Q: What are the two sequences?

A: The target is the TubC N-terminal docking domain-containing protein from Azomonas agilis, possibly just one domain of it: MTALTQLIGKGFEVGADGDKILISPAAKLTDETRQWIHNHRSELLAELKRPTIPPHALLVRVANLLGCSGDYLLEQGLLEPCDLEEQAHTDPLVIAEGIHLDPRWIHGRLS

The starting design is a 76-residue minibinder: SPLSNAEAEFRWVVRVLAKQAGFEPVLPEEPSPDEVRDIYVRLSRRLKNERAKELLERAYDRFMAFLNPDNVYEVN

Here is the predicted structure of the unmutated complex.
Amino acid sequence: MTALTQLIGKGFEVGADGDKILISPAAKLTDETRQWIHNHRSELLAELKRPTIPPHALLVRVANLLGCSGDYLLEQGLLEPCDLEEQAHTDPLVIAEGIHLDPRWIHGRLS
Amino acid sequence: SPLSNAEAEFRWVVRVLAKQAGFEPVLPEEPSPDEVRDIYVRLSRRLKNERAKELLERAYDRFMAFLNPDNVYEVN
């Protein structure tokens, strides 16, 4: 279990802004948890500073999750080129879930 | 930044789900917590699919978690 997964499992939202780690809600932190976070700072940053996903790679990832081609998603308007730019830091699973719920998504297609 | 990332995710989720709800929400740049909550409540009420409501709630919770700086602890 990674340091990030443990922190998320304790009910925190975690992100990085440059070399800073941001944790919410601050009110739930104890002195022990704050010390633990400081002790795992570099490990947490490494997990949080994953590269921005290029638009084509994001499209491929989302299409694979849905079991279709990236061309299909663009042709049907289920994703737009601007979405790929704006969502460079978004979990592809979140994007795929949104598309799967879209009424235009073909019934019976495995995702 | 975590705030801008969460905002982008929330805006995308809202746009996708609002289409099926026949709802065109307007969320200004730099929205207040009250404005974000209003959009969340109005859209959630119109959604019929429980998984859609869950997706919206997760995106909403993440955005709200970072939106108020008093809620955020920084580790430098």
């Amino acid at each position: 279990m990674t340091a990030l997964t443990q922190l998320i499992g304790k009910g925190f939202e975690v992100g990085a802004d440059g070399d800073k780690i941001l944790i919410s809600p601050a009110a739930k932190l104890t002195d022990e948890t704050r010390q633990w976070i400081h002790n795992h700072r570099s490990e947490l940053l490494a997990e949080l500073k994953r590269p921005t996903i290029p638009p084509h790679a994001l499209l491929v990832r989302v299409a694979n999750l849905l079991g279709c081609s990236g061309d299909y998603l663009l042709e049907q308007g289920l994703l737009e080129p601007c979405d790929l730019e704006e969502q460079a830091h978004t979990d592809p699973l979140v994007i795929a879930e949104g598309i799967h719920l879209d009424p235009r998504w073909i019934h019976g297609r495995l995702s | 930044s975590p705030l801008s990332n969460a905002e982008a995710e929330f805006r995308w989720v809202v746009r996708v789900l609002a289409k099926q709800a026949g709802f065109e929400p307007v969320l200004p740049e730099e929205p207040s917590p009250d404005e974000v909550r209003d959009i969340y409540v109005r859209l959630s009420r119109r959604l019929k699919n429980e998984r859609a409501k869950e997706l919206l709630e997760r995106a909403y919770d993440r955005f709200m978690a970072f939106l108020n700086p008093d809620n955020v602890y920084e580790v430098n």

Q: Where does the binder sit?

A: Its first and third helices lie against the target's D83 to R104 stretch and reach over to E13 to D17. Its tail forms a strand that pairs with the target's I21 to I23. Every structure and outcome here is computed, with nothing measured.

Q: Would A8→S with R51→I be expected to leave the binder binding any differently from the parent sequence, the best design so far?

A: Yes, more weakly, so both mutations are dropped. In the first helix, S8 keeps alanine's backbone hydrogen bond to the target's Q87 and adds a bond to T90. In the third, I51 packs against the target's L101, which arginine only grazed. These gains don't explain the decline, though binder V75 does lose touch with target R41.

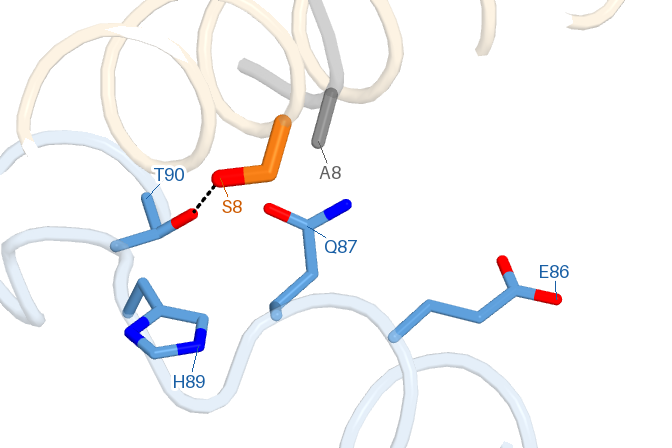
A8→S near the target's E86, Q87, H89 and T90, with the old side chain gray, the new one orange and target residues blue. These views use one predicted model apiece and draw its polar contacts as dashes; the discussion ignores those that don't recur across predictions.

Q: If N71→H and V75→A were made, would predicted binding suffer?

A: No, it would hold steady, and the parent stays. H71, in the loop before the tail strand, keeps the backbone bonds to the target's S24 and A26. A75 gives up valine's packing against target I37, H38 and R41 but still pairs with I21, suggesting that the backbone matters more here.

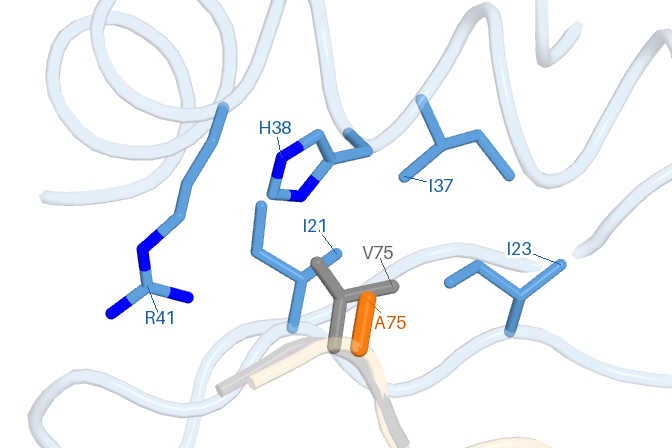
V75→A beside the target's I21, I23, I37, H38 and R41.

Q: Does R15→K with V16→I strengthen or weaken the modelled complex?

A: It strengthens it, and this becomes the parent sequence. In the first helix, R15 formed a salt bridge with the target's D83, whereas K15 reaches both E80 and D83. I16, one carbon larger than valine, extends its packing from target G98 to D102. Better charge pairing and fuller packing could each contribute.

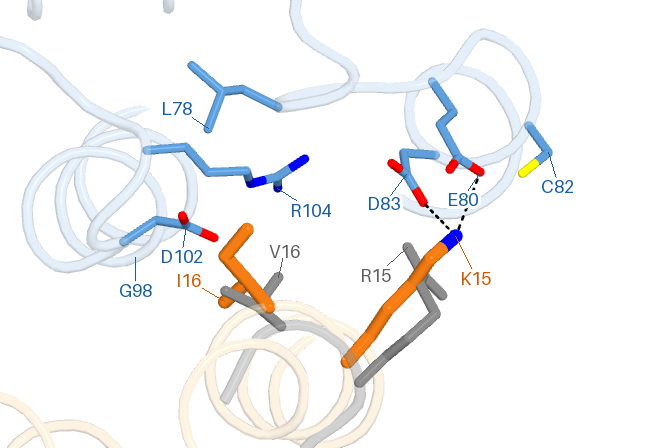
R15→K and V16→I with the target's E80, D83, G98 and D102.

Q: Is K19→R with Q20→K likely to strengthen binding?

A: No, it probably weakens it, and neither is kept. Late in the first helix, R19 trades a hydrogen bond to the target's G77 backbone for a salt bridge with D102, while remaining near the positive R104. K20 still touches target P103 but loses glutamine's bond to the L101 backbone, a plausible cost.

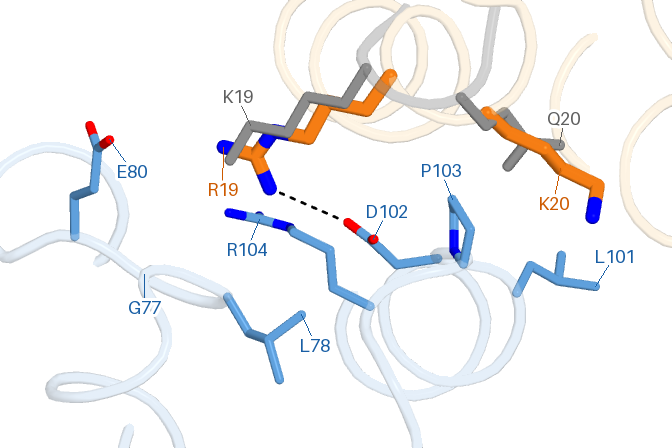
K19→R and Q20→K near the target's G77 and L101 to R104.

Q: Do A8→N and E9→Y give the target a stronger predicted partner than the parent sequence?

A: No, a much weaker one. N8 retains the backbone bond to target Q87, and Y9 touches T90 as well as the V94 that glutamate contacted. Elsewhere, binder I16, L55 and R62 lose contacts with target D102, E97 and E13 respectively. The bulkier pair may disturb how the helices sit.

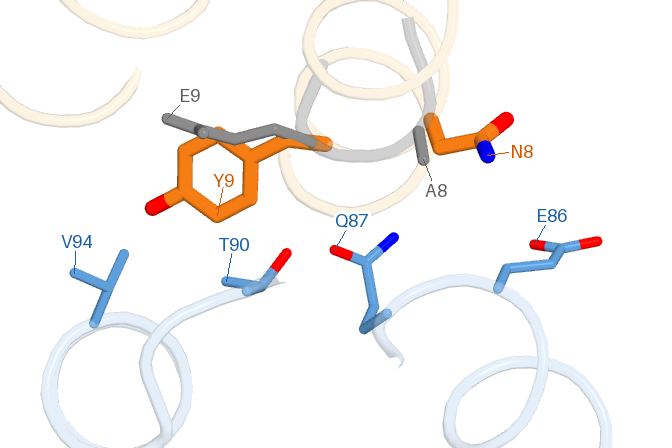
A8→N and E9→Y facing the target's E86, Q87, T90 and V94.

Q: Would R51→W with L55→M change predicted binding?

A: Yes, it would be far weaker. W51, like arginine, hardly reaches the target's L101. Further along the third helix, M55 contacts target E97 and G98, whereas leucine covered E97 and L101. Losing that hydrophobic contact may hurt, but the two mutations cannot be judged separately.

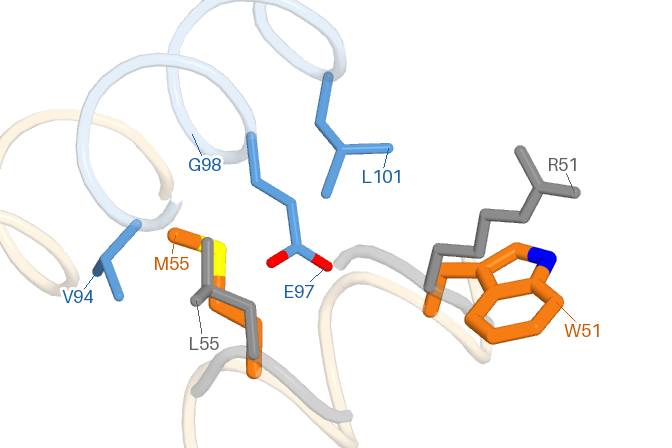
R51→W and L55→M opposite the target's V94, E97, G98 and L101.

Q: With N71→G and N76→S, would binding be expected to suffer?

A: Yes, it would. G71 keeps the backbone pairing with target A26 but loses the bond to S24, while the terminal S76 preserves the backbone bond to target R41. So small a change in contacts explains little, although glycine may make the loop too flexible.

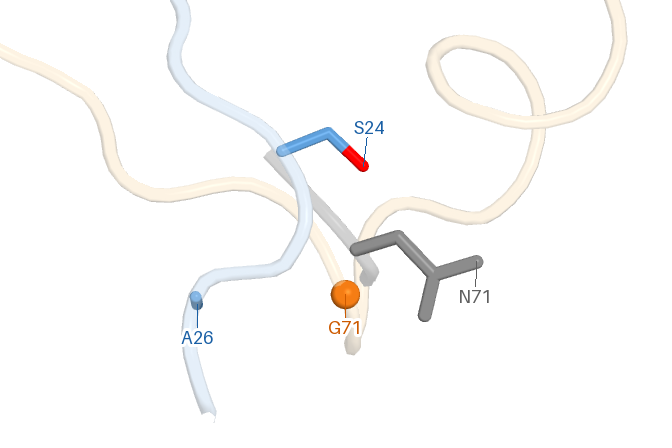
N71→G beside the target's S24 and A26.

Q: Does P2→T with E74→Y strengthen or weaken the predicted complex?

A: It weakens it. At the start of the first helix, proline rests against the target's G15, A16, D17 and L22, while threonine only brushes D17. In the tail, Y74 still packs against target L22 but cannot make glutamate's salt bridge with K20. Either loss could be responsible.

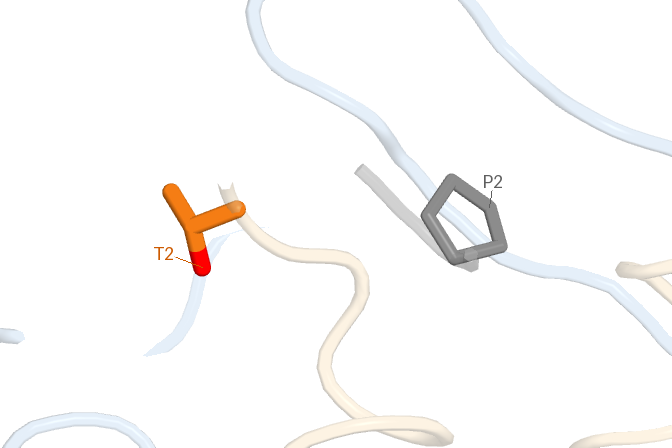
P2→T, with the old binder laid onto the new pose and no target residue near enough to draw.

Q: Are N5→E and A6→R likely to strengthen binding?

A: Yes, likely, and both are carried into the parent sequence. E5 lies against the target's H89 just as asparagine did. A6 had no lasting contact, but R6 packs against target E13, forms a salt bridge with it and hydrogen-bonds to the V14 backbone. That long, positive side chain is the likelier source of the gain, though it is not isolated. Binder N71 loses its bond to target S24, which therefore seems dispensable.

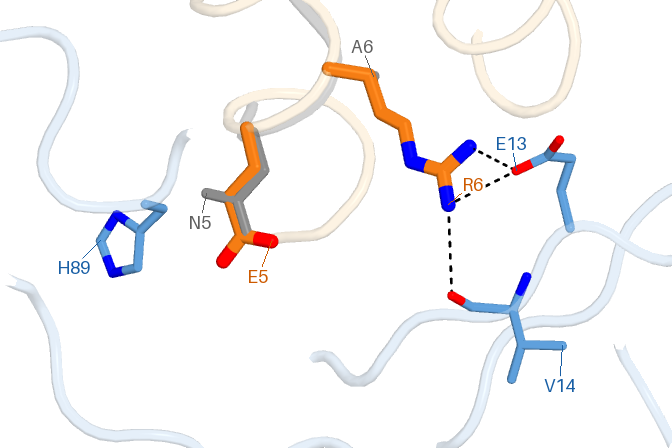
N5→E and A6→R with the target's E13, V14 and H89.

Q: Does W12→F with R51→D make a stronger partner in the predictions?

A: No, an equivalent one, so the parent stands. Midway along the first helix, W12 nestles among the target's L79, D83, Q87, I95 and I99. F12 keeps all but I99, which binder I16 picks up while releasing D102. D51 stays as peripheral as arginine. A smaller aromatic ring appears sufficient for this largely hydrophobic pocket.

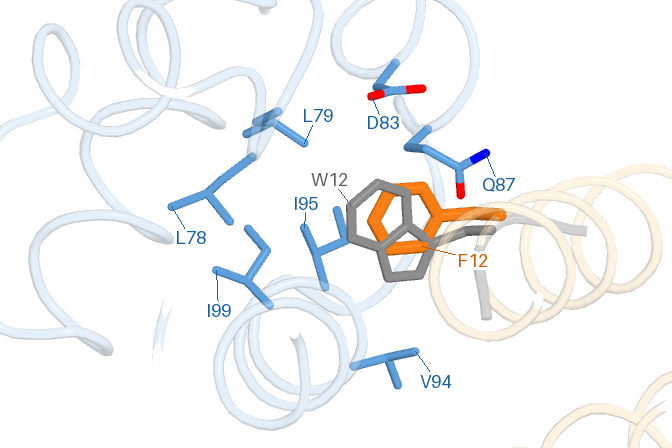
W12→F among the target's L79, D83, Q87, I95 and I99.

Q: Would Q20→K with E54→A bind any differently in the model?

A: Yes, more weakly. Position 54, in the third helix, has no consistent target contact with either side chain. K20 again keeps target P103 and loses the bond to the L101 backbone. Two weaker designs now share this mutation, suggesting that glutamine's neutral amide suits the spot better than a positive charge.

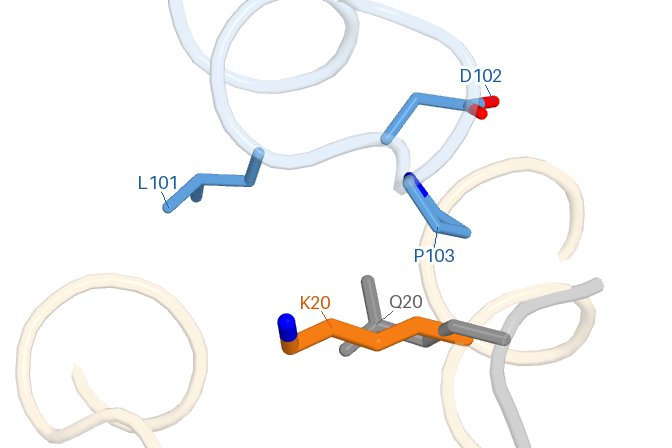
Q20→K beside the target's L101, D102 and P103.

Q: If W12→F and G22→E were made, would computed binding suffer?

A: No, it would stay about level, and neither is adopted. F12 again surrenders only target I99, and binder I16 again covers it. Loop position 22 makes no stable target contact before or after. This supports phenylalanine as a workable substitute for tryptophan.

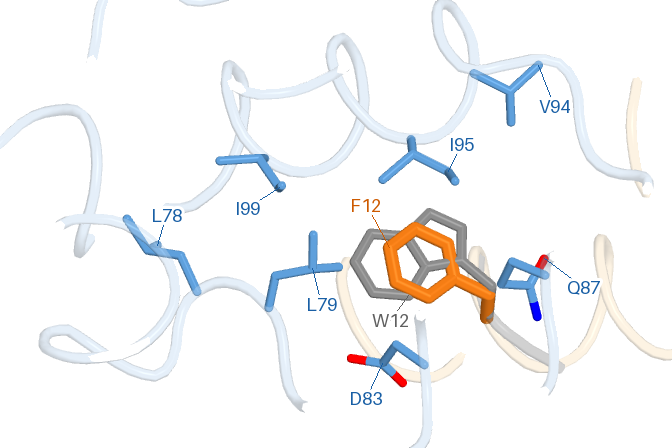
W12→F with the target's L79, D83, Q87, I95 and I99.

Q: Do E5→L and W12→L strengthen or weaken the modelled complex?

A: They weaken it greatly. L5 still touches the target's H89, but L12 loses both L79 and I99, and binder E9 comes away from target T90 and V94. Leucine is hydrophobic, yet it may be too small to fill the pocket as an aromatic ring does.

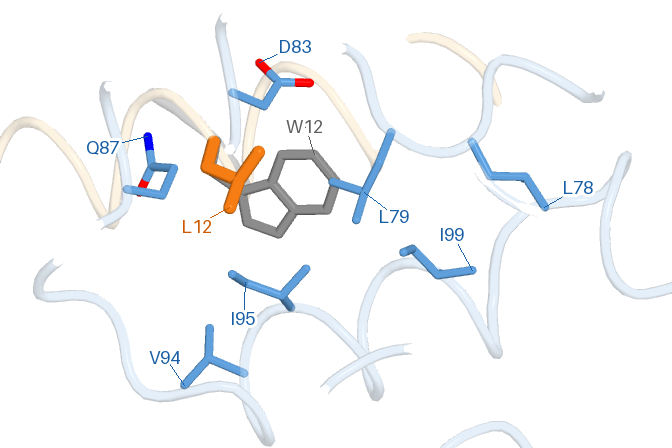
W12→L amid the target's L79, D83, Q87, I95 and I99.

Q: Is P2→G with E9→Q likely to strengthen binding?

A: No, it probably weakens it. G2 gains a backbone hydrogen bond with target A16 but forfeits proline's packing on G15 to D17 and L22. Q9 keeps glutamate's contacts with target T90 and V94, while binder R62 loses its salt bridge to E13. As with threonine, the missing proline ring is a reasonable suspect.

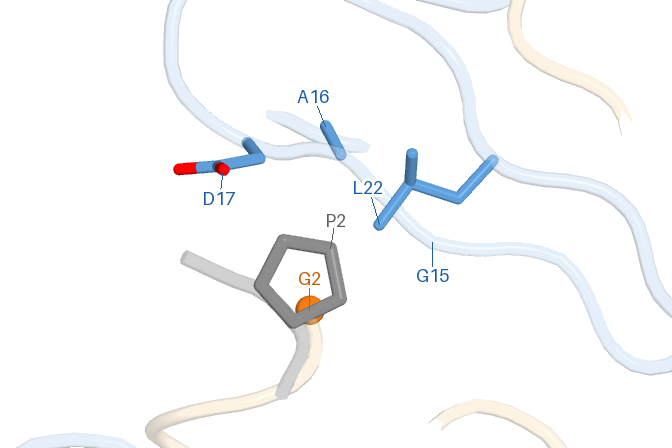
P2→G near the target's G15, A16, D17 and L22.

Q: Would R6→Q with L17→W give the target a stronger predicted partner?

A: No, a far weaker one. Q6 hydrogen-bonds to target E13 and V14 but has no charge for the salt bridge. W17 reaches target G98, L101 and D102, where leucine had no regular contact, yet binder P2 lifts off G15 to D17. The added bulk may shift the first helix, compounding the lost charge pair.

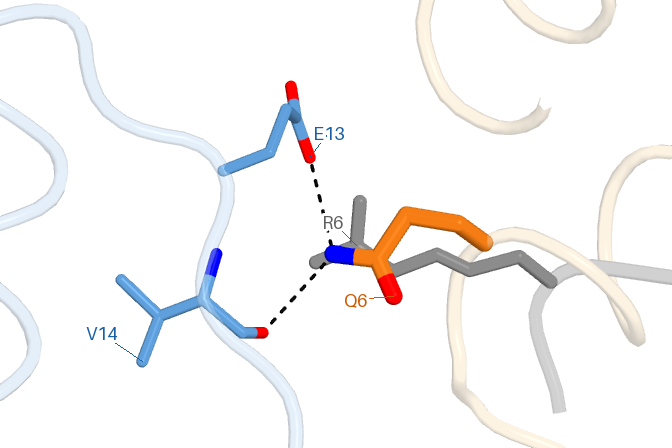
R6→Q next to the target's E13 and V14.

Q: Would R58→N with D70→I alter predicted binding?

A: No, hardly at all, and the parent is retained. N58 loses the third helix's salt bridge to target E97, while loop residue I70 only skims A26, as aspartate did. That salt bridge seems to contribute little.

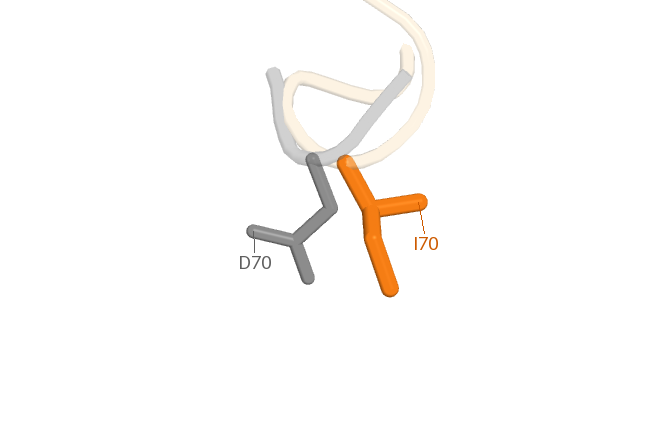
D70→I, with no target residue near enough to draw.

Q: If R51→Y and Y73→E were made, would modelled binding suffer?

A: No, it would hold about even, leaving the parent in place. Y51 remains at the fringe, near target L101. In the tail strand, E73 keeps the backbone pairing with target I23 and the contacts with A26 and L29. It stops packing against I23 and R34 but forms a salt bridge with R34, which may compensate.

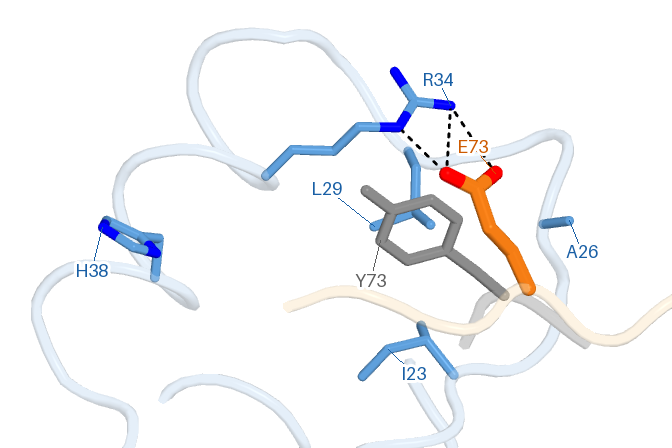
Y73→E among the target's I23, A26, L29 and R34.

Q: Does W12→L with K15→Y strengthen or weaken the predicted complex?

A: It weakens it sharply. L12 loses all of tryptophan's pocket contacts and just grazes target V94, while Y15 loses the salt bridges to E80 and D83. Binder E5, A8 and E9 also shed contacts. Removing two neighboring anchors appears to loosen the first helix.

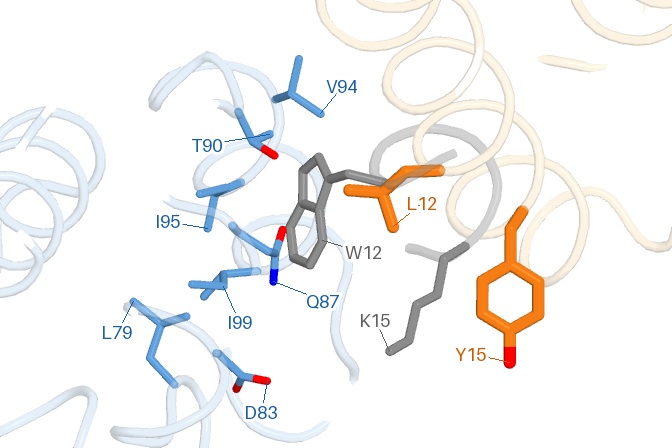
W12→L and K15→Y with the target's L79, D83, Q87, V94, I95 and I99.

Q: Is R6→Y with L55→E likely to strengthen binding?

A: No, it probably weakens it considerably. Y6 scarcely meets target E13 and V14, losing arginine's salt bridge and hydrogen bond. E55 still touches target L101 but puts a negative charge beside E97, where leucine simply packed. Both lost attraction and new repulsion could contribute.

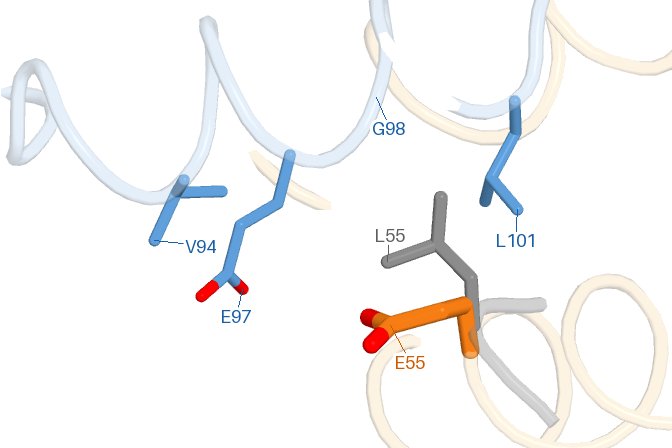
L55→E opposite the target's V94, E97, G98 and L101.

Q: Which design is best overall?

A: The one from round nine, carrying N5→E, A6→R, R15→K and V16→I. It is predicted to bind far better than the starting design, with a confidently modelled interface. Its sequence is: SPLSEREAEFRWVVKILAKQAGFEPVLPEEPSPDEVRDIYVRLSRRLKNERAKELLERAYDRFMAFLNPDNVYEVN

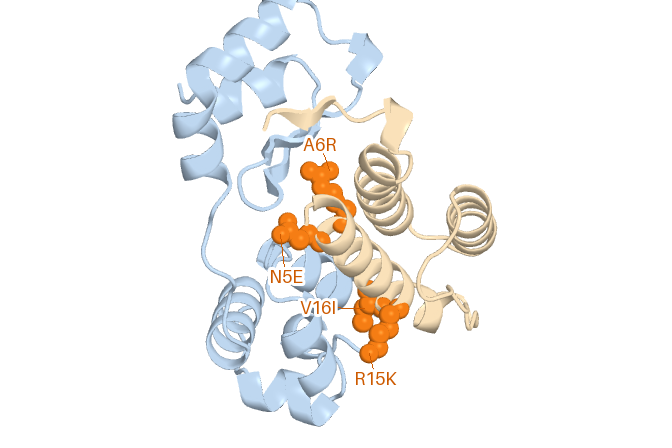
The final complex, with the target pale blue, the binder pale orange and side chains that differ from the start as orange spheres.

Q: What does this target want from a binder?

A: With the caution that every round changes two residues, the predictions favor a first helix anchored by an aromatic ring, W or F, at binder position 12. They also favor positive side chains facing the target's acids: R6 for E13, and K15 for E80 and D83. Binder P2, I16 and L55 supply nonpolar packing, and Q20 offers an amide to the target's L101 backbone. The tail should keep its backbone pairing with target I21 and I23, though its side chains at 73 and 75 have some latitude, as does position 58.

The predictions disfavor designs with leucine at 12, lysine at 20, glycine at 71, larger residues at 8 and 9 together, or replacements for P2, R6 or L55, including an acid beside the target's E97. Extra contacts do not reliably improve predicted binding, especially when established ones are lost.